Substitutions in a minibinder against clostridial toxin RelE

This site on the toxin RelE from Clostridia mixes hydrophobic side chains with charged ones across several helices and a stretch of sheet. A binder, here a helical miniprotein of 94 residues, has to cover the greasy surface without leaving polar groups buried and unpaired. All structures and outcomes here are computed predictions, and real binding may differ.

Target sequence: MRWTVKWFPEAVDNLENLDKSERKKVLKAALKLETDPLRYGKPLGEKLGLDLVGLRKINIQRYRLIYLPKEETVFVAVVAVGKREGLRVYKTAAKRIAEYRELTNNELKKLAGLLK

Starting binder: DEFGDEDPEDNAQYRRLREDKALGDGGGALYTLRLQALQAFFREKFAGVRDKSPEEKRRFLERALADVQVVDGKLPHLAQALKDFVREQYRLLQ

Predicted starting complex, target first:
């Protein structure tokens, strides 16, 4: 089973800011998400707070690739790439996910009001 | 020079990601995640009218199509995909 992998635009920005050698390593790790994203990475939610529920990580030396798998649609969203410097990359990913969820929830509330 | 010594497959992957970003809201993971959420919403709503009359189902389709357009500029790159999905949900009720 092959998963569709796409990236948040801010995650592409993260990738563009890496040097060539590190970018290549991150891209190779992202290919593995096409085959086994639920086994290859590690879940994040337990120790880092509820804002990371559903998110997973891949360790790439000093870098972290943070992603959201959607099992129902066989889809992976890459949310952030960054060095492990305390909790910075995880807080960045949580913020990006929260913004996406807020925008989508507002869209759904508008539709629910119109279709009543 | 980003393409110099790199594996052609890695170069193609990177180029595709940058192309997706350049499409803005229509090309990347945000587009896909939002589309999937809106599709799930409409799938649930059309299931809810499964036992209604043919006229009631048709009126619901017309309202759903109009609502996709009224939820405005936040959806312009999604609008056609949502209309197609909404029409397919209606067809499945027939």
């Amino acid at each position: 089973m092959r998963w569709t992998v796409k990236w948040f635009p801010e995650a592409v920005d993260n990738l563009e800011n890496l040097d060539k050698s590190e970018r290549k390593k991150v891209l190779k790790a992202a290919l593995k998400l096409e085959t086994d994203p639920l086994r290859y990475g590690k879940p994040l939610g337990e120790k880092l707070g509820l804002d990371l529920v559903g998110l997973r990580k891949i360790n790439i030396q000093r870098y972290r690739l943070i992603y959201l798998p959607k099992e129902e649609t066989v889809f992976v969203a890459v949310v952030a790439v960054g060095k492990r410097e305390g909790l910075r990359v995880y807080k960045t990913a949580a913020k990006r996910i929260a913004e996406y969820r807020e925008l989508t929830n507002n869209e759904l509330k508008k539709l629910a009001g119109l279709l009543k | 020079d980003e393409f110099g010594d790199e594996d052609p497959e890695d170069n193609a992957q990177y180029r595709r990601l940058r192309e997706d970003k350049a499409l803005g809201d229509g090309g990347g993971a945000l587009y896909t995640l939002r589309l999937q959420a809106l599709q799930a919403f409409f799938r649930e709503k059309f299931a809810g009218v499964r036992d209604k009359s043919p006229e009631e189902k048709r009126r619901f389709l017309e309202r759903a199509l109009a609502d996709v357009q009224v939820v405005d500029g936040k959806l312009p790159h999604l609008a056609q995909a949502l209309k197609d999905f909404v029409r397919e949900q209606y067809r499945l009720l027939q």

Each mutant is built on and compared with the template, the best design so far. Substituted positions are the binder's; residues written like W7 are the target's unless marked otherwise.

1. The first mutant changes L to W at position 30 and R to Y at position 34, in helix 2. The leucine touches F8, P9 and Y100; the arginine touches Y100 and pairs with E107. Predicted binding is about the same, and the template stays. The tryptophan trades P9 for L103 and the tyrosine lies against T104 and E107, perhaps offsetting the lost salt bridge.

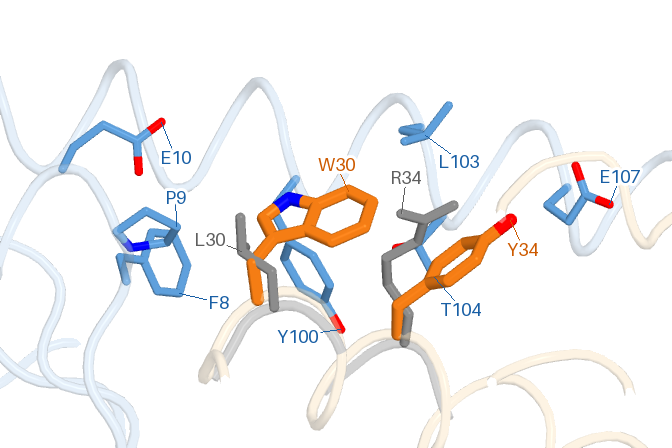
L to W at 30 and R to Y at 34, with old side chains gray, new ones orange, and target residues including F8, Y100 and E107 blue. Dashes in these pictures mark polar contacts in a single prediction; the text counts only contacts that most of the models share.

2. F to I at position 42 replaces a helix 2 ring resting on L111 and L115. This is predicted to leave binding essentially unchanged and is not kept. The isoleucine only grazes L114, but binder F41 and F60 now reach that residue and may compensate.

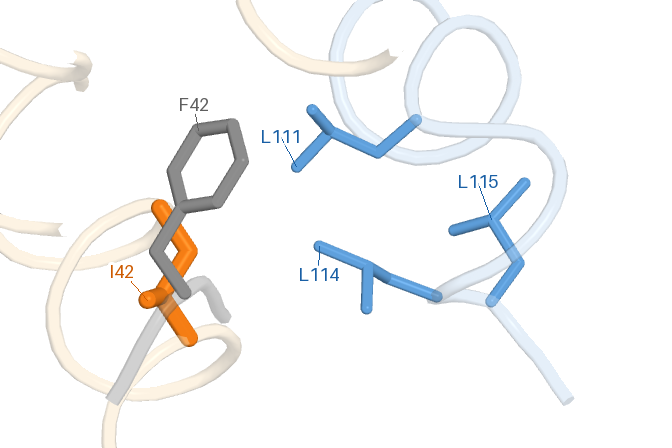
F to I at 42, beside target L111, L114 and L115.

3. Next come D to L at position 10, in helix 1, and L to S at position 38, in helix 2. The aspartate skims K24, L27 and K28, while the leucine contacts L108. The pair is predicted to strengthen binding and becomes the template. The new leucine settles against K24, L27 and K28, and binder F3 joins that patch. Since the serine makes little contact, nonpolar packing around position 10 is the likelier cause.

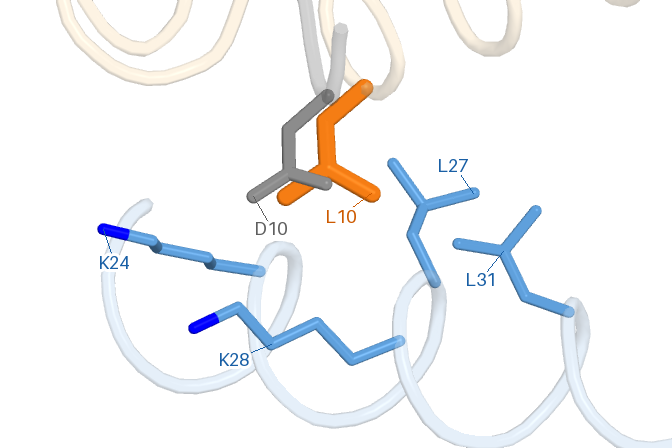
D to L at 10, with target K24, L27, K28 and L31.

4. A to P at position 37 accompanies D to E at position 67. The alanine brushes T104 and L108; the aspartate, in helix 3, touches L114. Binding is predicted to weaken sharply. Contacts change little, so I suspect the proline, which lacks a backbone NH and could distort helix 2.

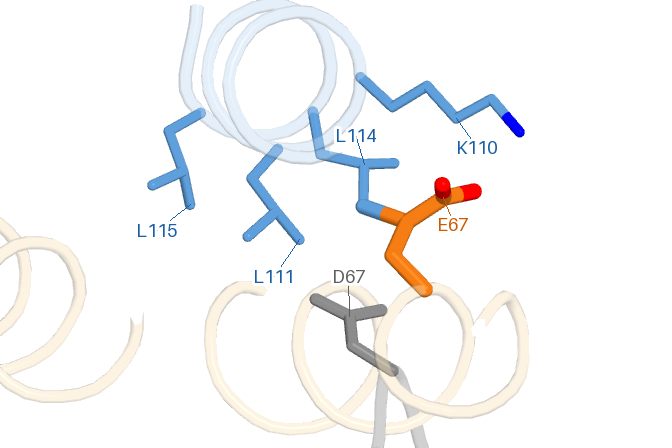
D to E at 67, near target L111, L114 and L115.

5. This mutant has L to F at position 17 and F to A at position 42. The helix 1 leucine covers W7, V12 and L15, and the phenylalanine L111 and L115. The prediction is weaker binding. The new ring keeps W7 but trades V12 and L15 for L27, and the alanine makes no lasting contact. Either loss could be responsible.

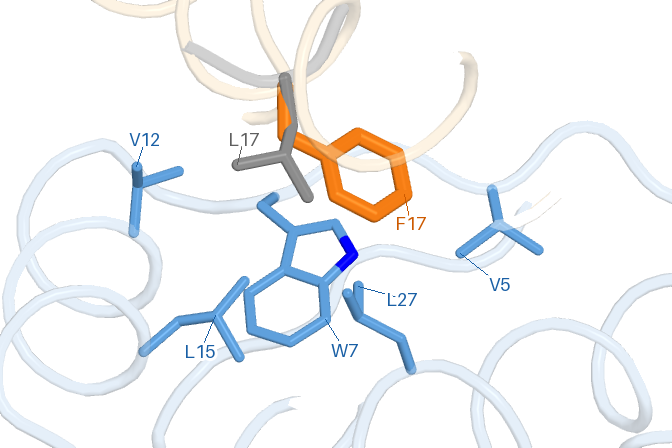
L to F at 17, among target W7, V12, L15 and L27.

6. E to W at position 2 replaces a loop residue paired with R23, and F to K at position 60 a helix 3 ring lying on L115. Together they are predicted to weaken binding. The tryptophan scarcely reaches K20 and the lysine finds no stable target partner, so little seems to replace the lost interactions.

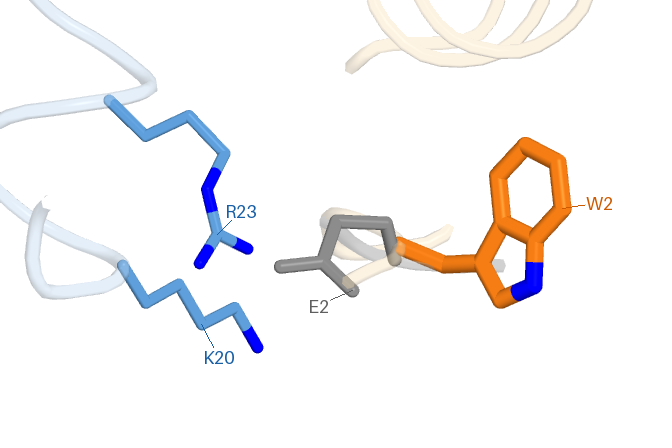
E to W at 2, near target K20 and R23.

7. A to F at position 29 comes with D to V at position 67. The helix 2 alanine nestles against K6, W7, F8 and A77, its backbone hydrogen-bonded to that of W7; the aspartate touches L114. Predicted binding weakens greatly. The ring reaches P9 and Y100 and the valine adds L115, but the backbone bond disappears and binder L30 and L33 leave F8. Bulk at 29 probably pries the chains apart.

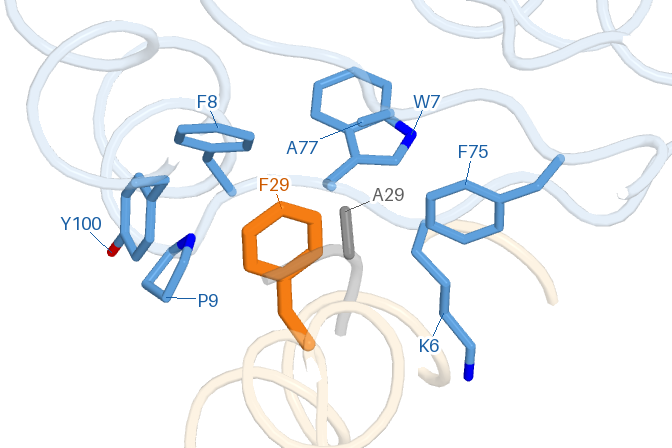
A to F at 29, with target K6, W7, F8 and Y100.

8. Here the substitutions are F to L at position 3 and D to Y at position 20. The loop phenylalanine spans K20, R23, K24 and L27, while the helix 1 aspartate hardly meets K6. They are predicted to weaken binding. The leucine gains a backbone hydrogen bond to K24 but loses K20, the tyrosine holds nothing steadily, and binder E2 loses its salt bridge to R23. The loop may be less well seated.

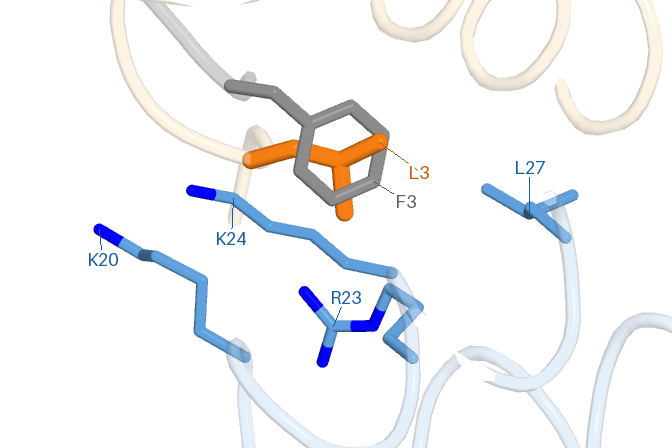
F to L at 3, against target K20, R23, K24 and L27.

9. Q to M at position 13 alters a helix 1 contact with L27 and L31, and A to V at position 29 alters the residue bonded to W7. Modelled binding weakens. The methionine adds A30 and the valine F75, yet the backbone bond to W7 is lost, suggesting that even valine is too large.

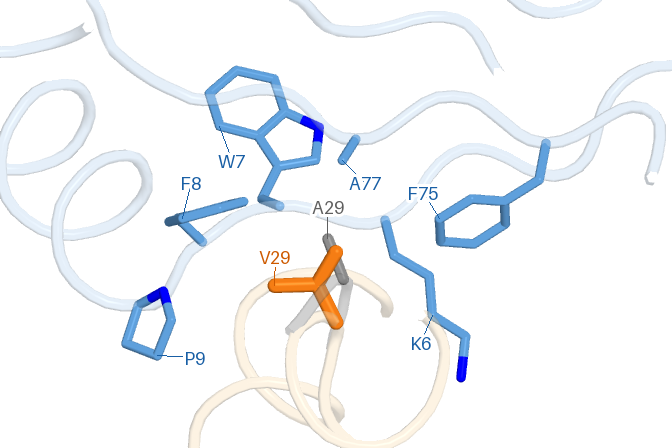
A to V at 29, beside target W7, F8, F75 and A77.

10. L to I at position 17 is paired with D to A at position 67. The leucine contacts W7, V12 and L15, and the aspartate L114. This mutant is predicted to strengthen binding, and both substitutions carry forward. Each new residue keeps the same partners, while binder Q13 and Y14 gain hydrogen bonds to the L27 backbone and to R23, respectively. Removing a carboxylate from beside a leucine plausibly helps, though neither change is isolated.

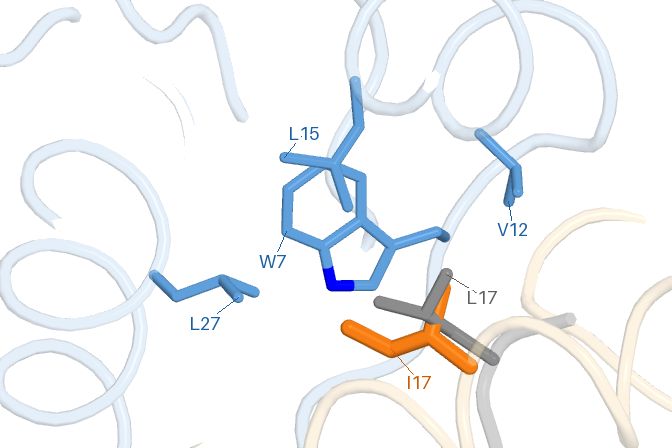
L to I at 17, with target W7, V12 and L15.

11. L to W at position 33 enlarges a helix 2 residue enclosed by F8, K70, F75, A77 and Y100. Alone, it is predicted to weaken binding severely. The indole keeps F8 and Y100 but leaves the others for R101, and binder F41 loses L111 and L115. The pocket appears too small for it.

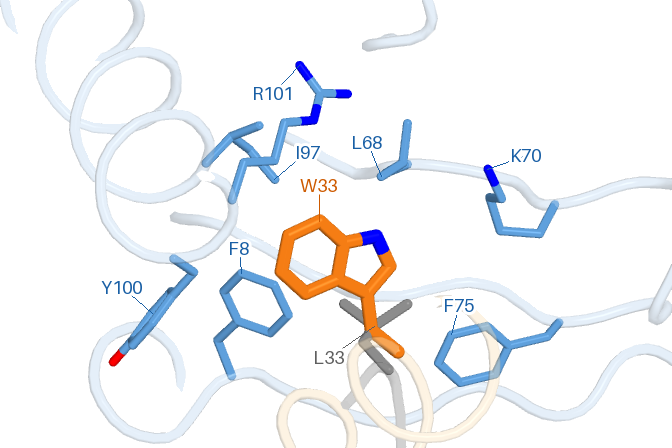
L to W at 33, among target F8, K70, F75, Y100 and R101.

12. E to R at position 2 joins F to Y at position 41. The glutamate contacts K20 and pairs with R23; the helix 2 ring sits among L108, L111, A112 and L115. Weaker binding is predicted. The tyrosine keeps those neighbours, and the arginine retains only a backbone hydrogen bond to K20. The cost could be the lost salt bridge or a hydroxyl in greasy surroundings.

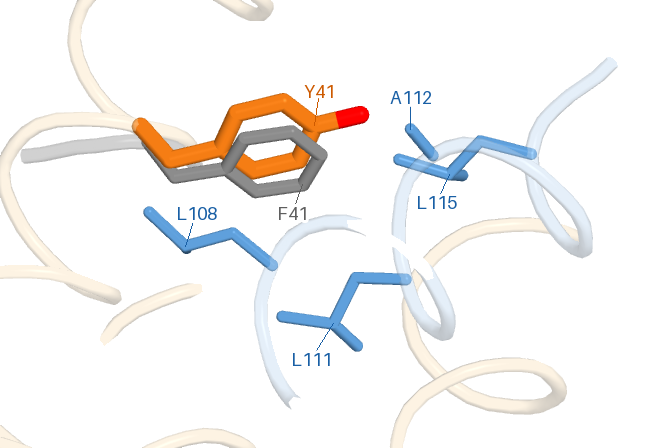
F to Y at 41, with target L108, L111, A112 and L115.

13. A to L at position 67 lengthens a side chain touching L114. The change is predicted to weaken binding. The leucine adds L111 and L115, but binder V70 loses L114 and binder V71 loses E107 and K110, as though the extra bulk props helix 3 away.

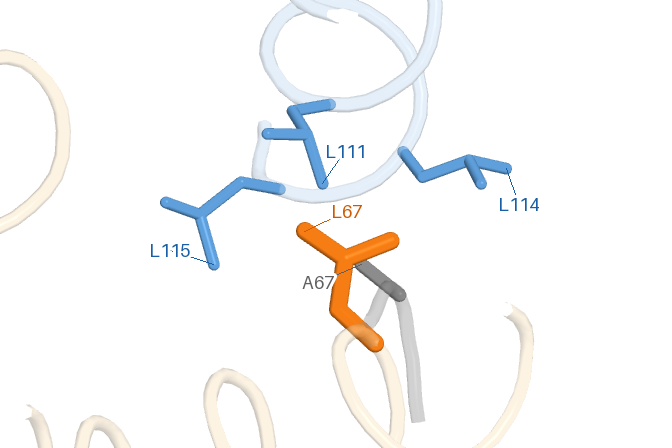
A to L at 67, facing target L111, L114 and L115.

14. A to E at position 67 puts a charge at the same L114 contact. Predicted binding weakens here too. The glutamate lies against L111 and L114, probably a poor setting for a carboxylate, and binder R63 loses its hydrogen bond to the L115 backbone.

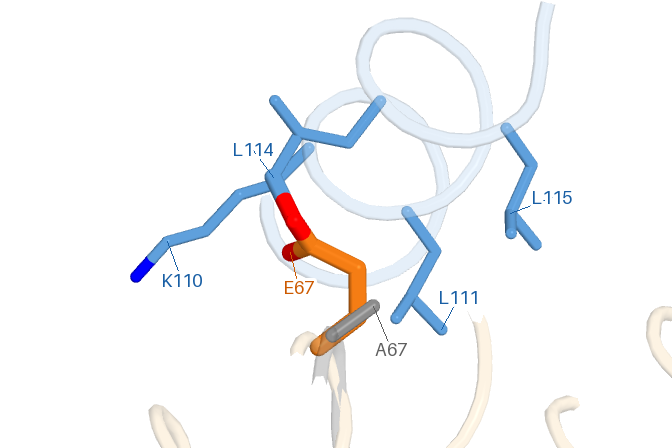
A to E at 67, facing target K110, L111, L114 and L115.

15. K to Y at position 21 is combined with A to L at position 29. The helix 1 lysine touches P9 and V12 and pairs with D13; the alanine bonds to W7. Binding is predicted to weaken by a wide margin. The tyrosine exchanges the salt bridge for a hydrogen bond, and the leucine forfeits the backbone bond. Both may contribute.

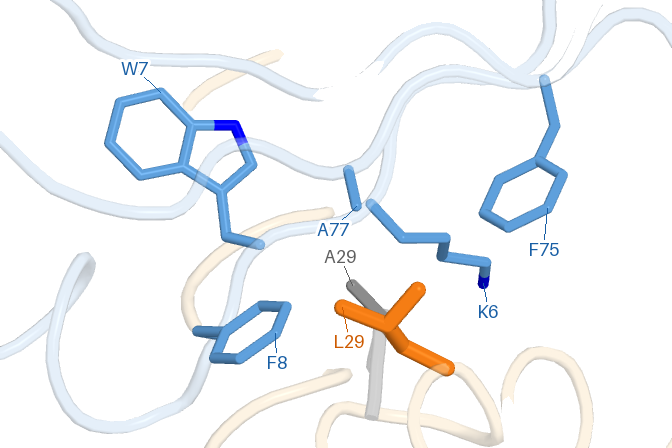
A to L at 29, beside target K6, W7, F8 and F75.

16. D to F at position 72 replaces a helix 3 carboxylate close to the similarly charged E107. It is predicted to strengthen binding and enters the template. The ring lies on E107 and L111, likely both relieving repulsion and extending the nonpolar contact.

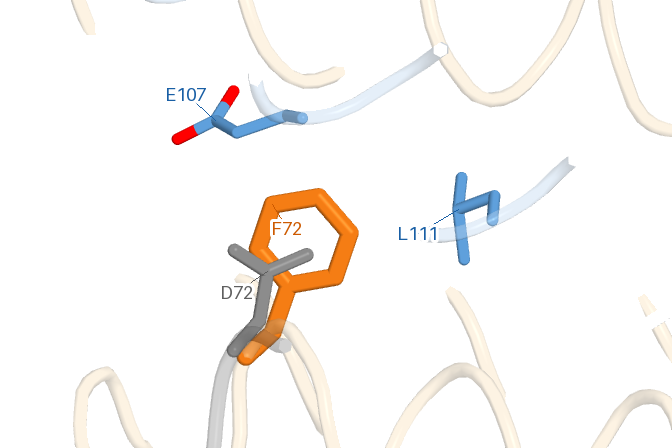
D to F at 72, with target E107 and L111.

17. I to R at position 17 and A to D at position 67 replace an isoleucine on W7, V12 and L15 and an alanine on L114 and L115. The combination is predicted to weaken binding. The arginine hydrogen-bonds to the V5 backbone but gives up L15, and the aspartate gives up L115. Charge seems ill suited to one or both patches.

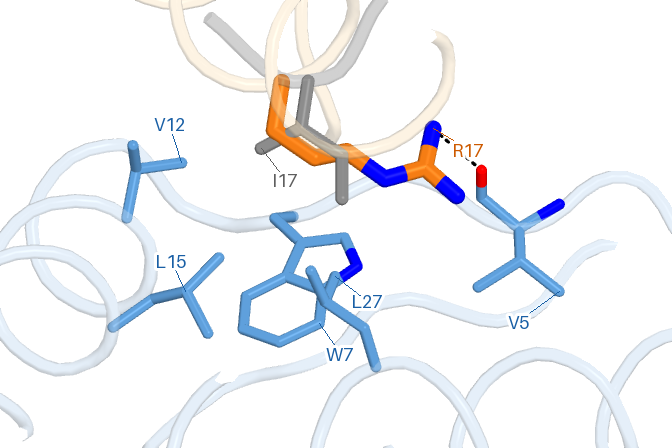
I to R at 17, near target V5, W7, V12 and L15.

18. E to R at position 2 now accompanies I to L at position 17. The glutamate meets K20 and R23, and the isoleucine W7, V12 and L15. Predicted binding hardly moves, so the template stands. The arginine has only a backbone bond to K20 and the leucine only W7, losses that leave the tie unexplained. In hindsight, this points toward position 67 in mutant 10 and position 41 in mutant 12.

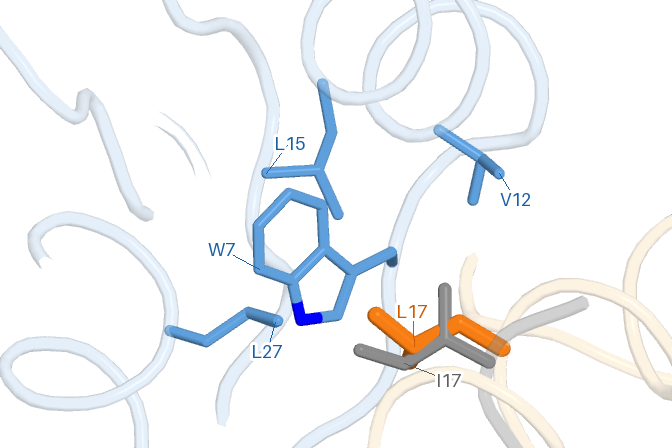
I to L at 17, near target W7, V12 and L15.

19. A to L at position 29 comes with R to S at position 34. The alanine bonds to W7, while the arginine touches L103 and T104 and pairs with E107. These are predicted to weaken binding. The serine keeps just a hydrogen bond to E107, and the leucine again loses the backbone bond, consistent with crowding at 29.

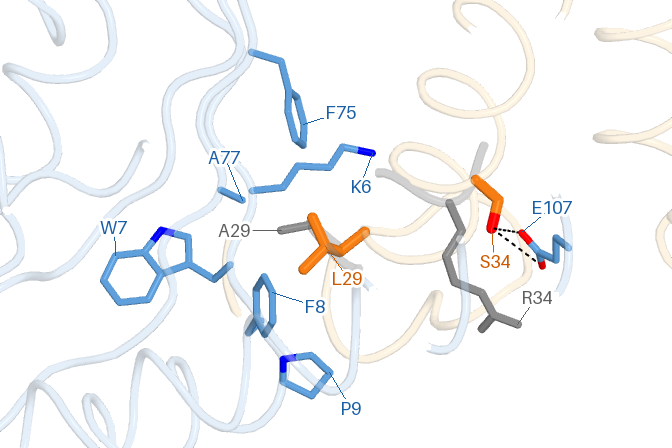
A to L at 29 and R to S at 34, with target W7, F8, F75 and E107.

The best design overall is mutant 16, predicted to bind far more strongly than the start. It carries D to L at position 10, L to I at 17, L to S at 38, D to A at 67 and D to F at 72.

Final binder: DEFGDEDPELNAQYRRIREDKALGDGGGALYTLRLQASQAFFREKFAGVRDKSPEEKRRFLERALAAVQVVFGKLPHLAQALKDFVREQYRLLQ

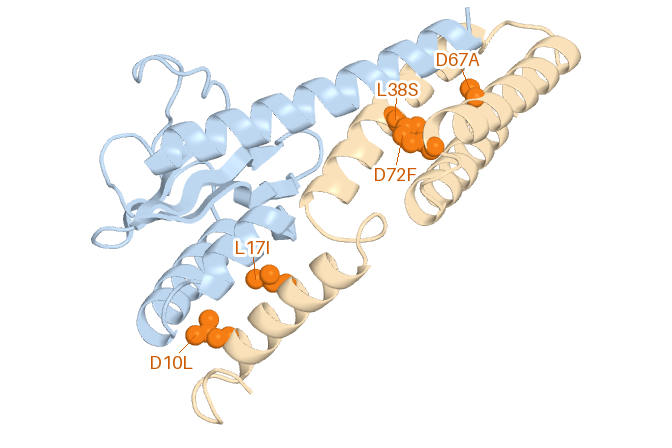
The final complex, with the target pale blue, the binder pale orange, and side chains that differ from the start as orange spheres.

The predictions favor nonpolar side chains of well-matched size on all three binder helices. On helix 1, that means leucine at 10 against L27 and its flanking lysines, and isoleucine or leucine at 17 against W7, supported by the loop phenylalanine at 3. On helix 2, they favor alanine at 29, since every larger residue tried loses the backbone bond to W7, along with leucine at 33 in the F8 pocket and phenylalanine at 41 among the target's C-terminal leucines. Helix 3 does best with phenylalanines at 60 and 72 and a small, neutral alanine at 67. Lysine at 21 and arginine at 34 supply salt bridges to D13 and E107, though 34, like 30 and 42, tolerates some change. The predictions argue against extra bulk at 29, 33 or 67, acids at 67 or 72, and probably an acid at 10, a charge at 17 or proline within helix 2.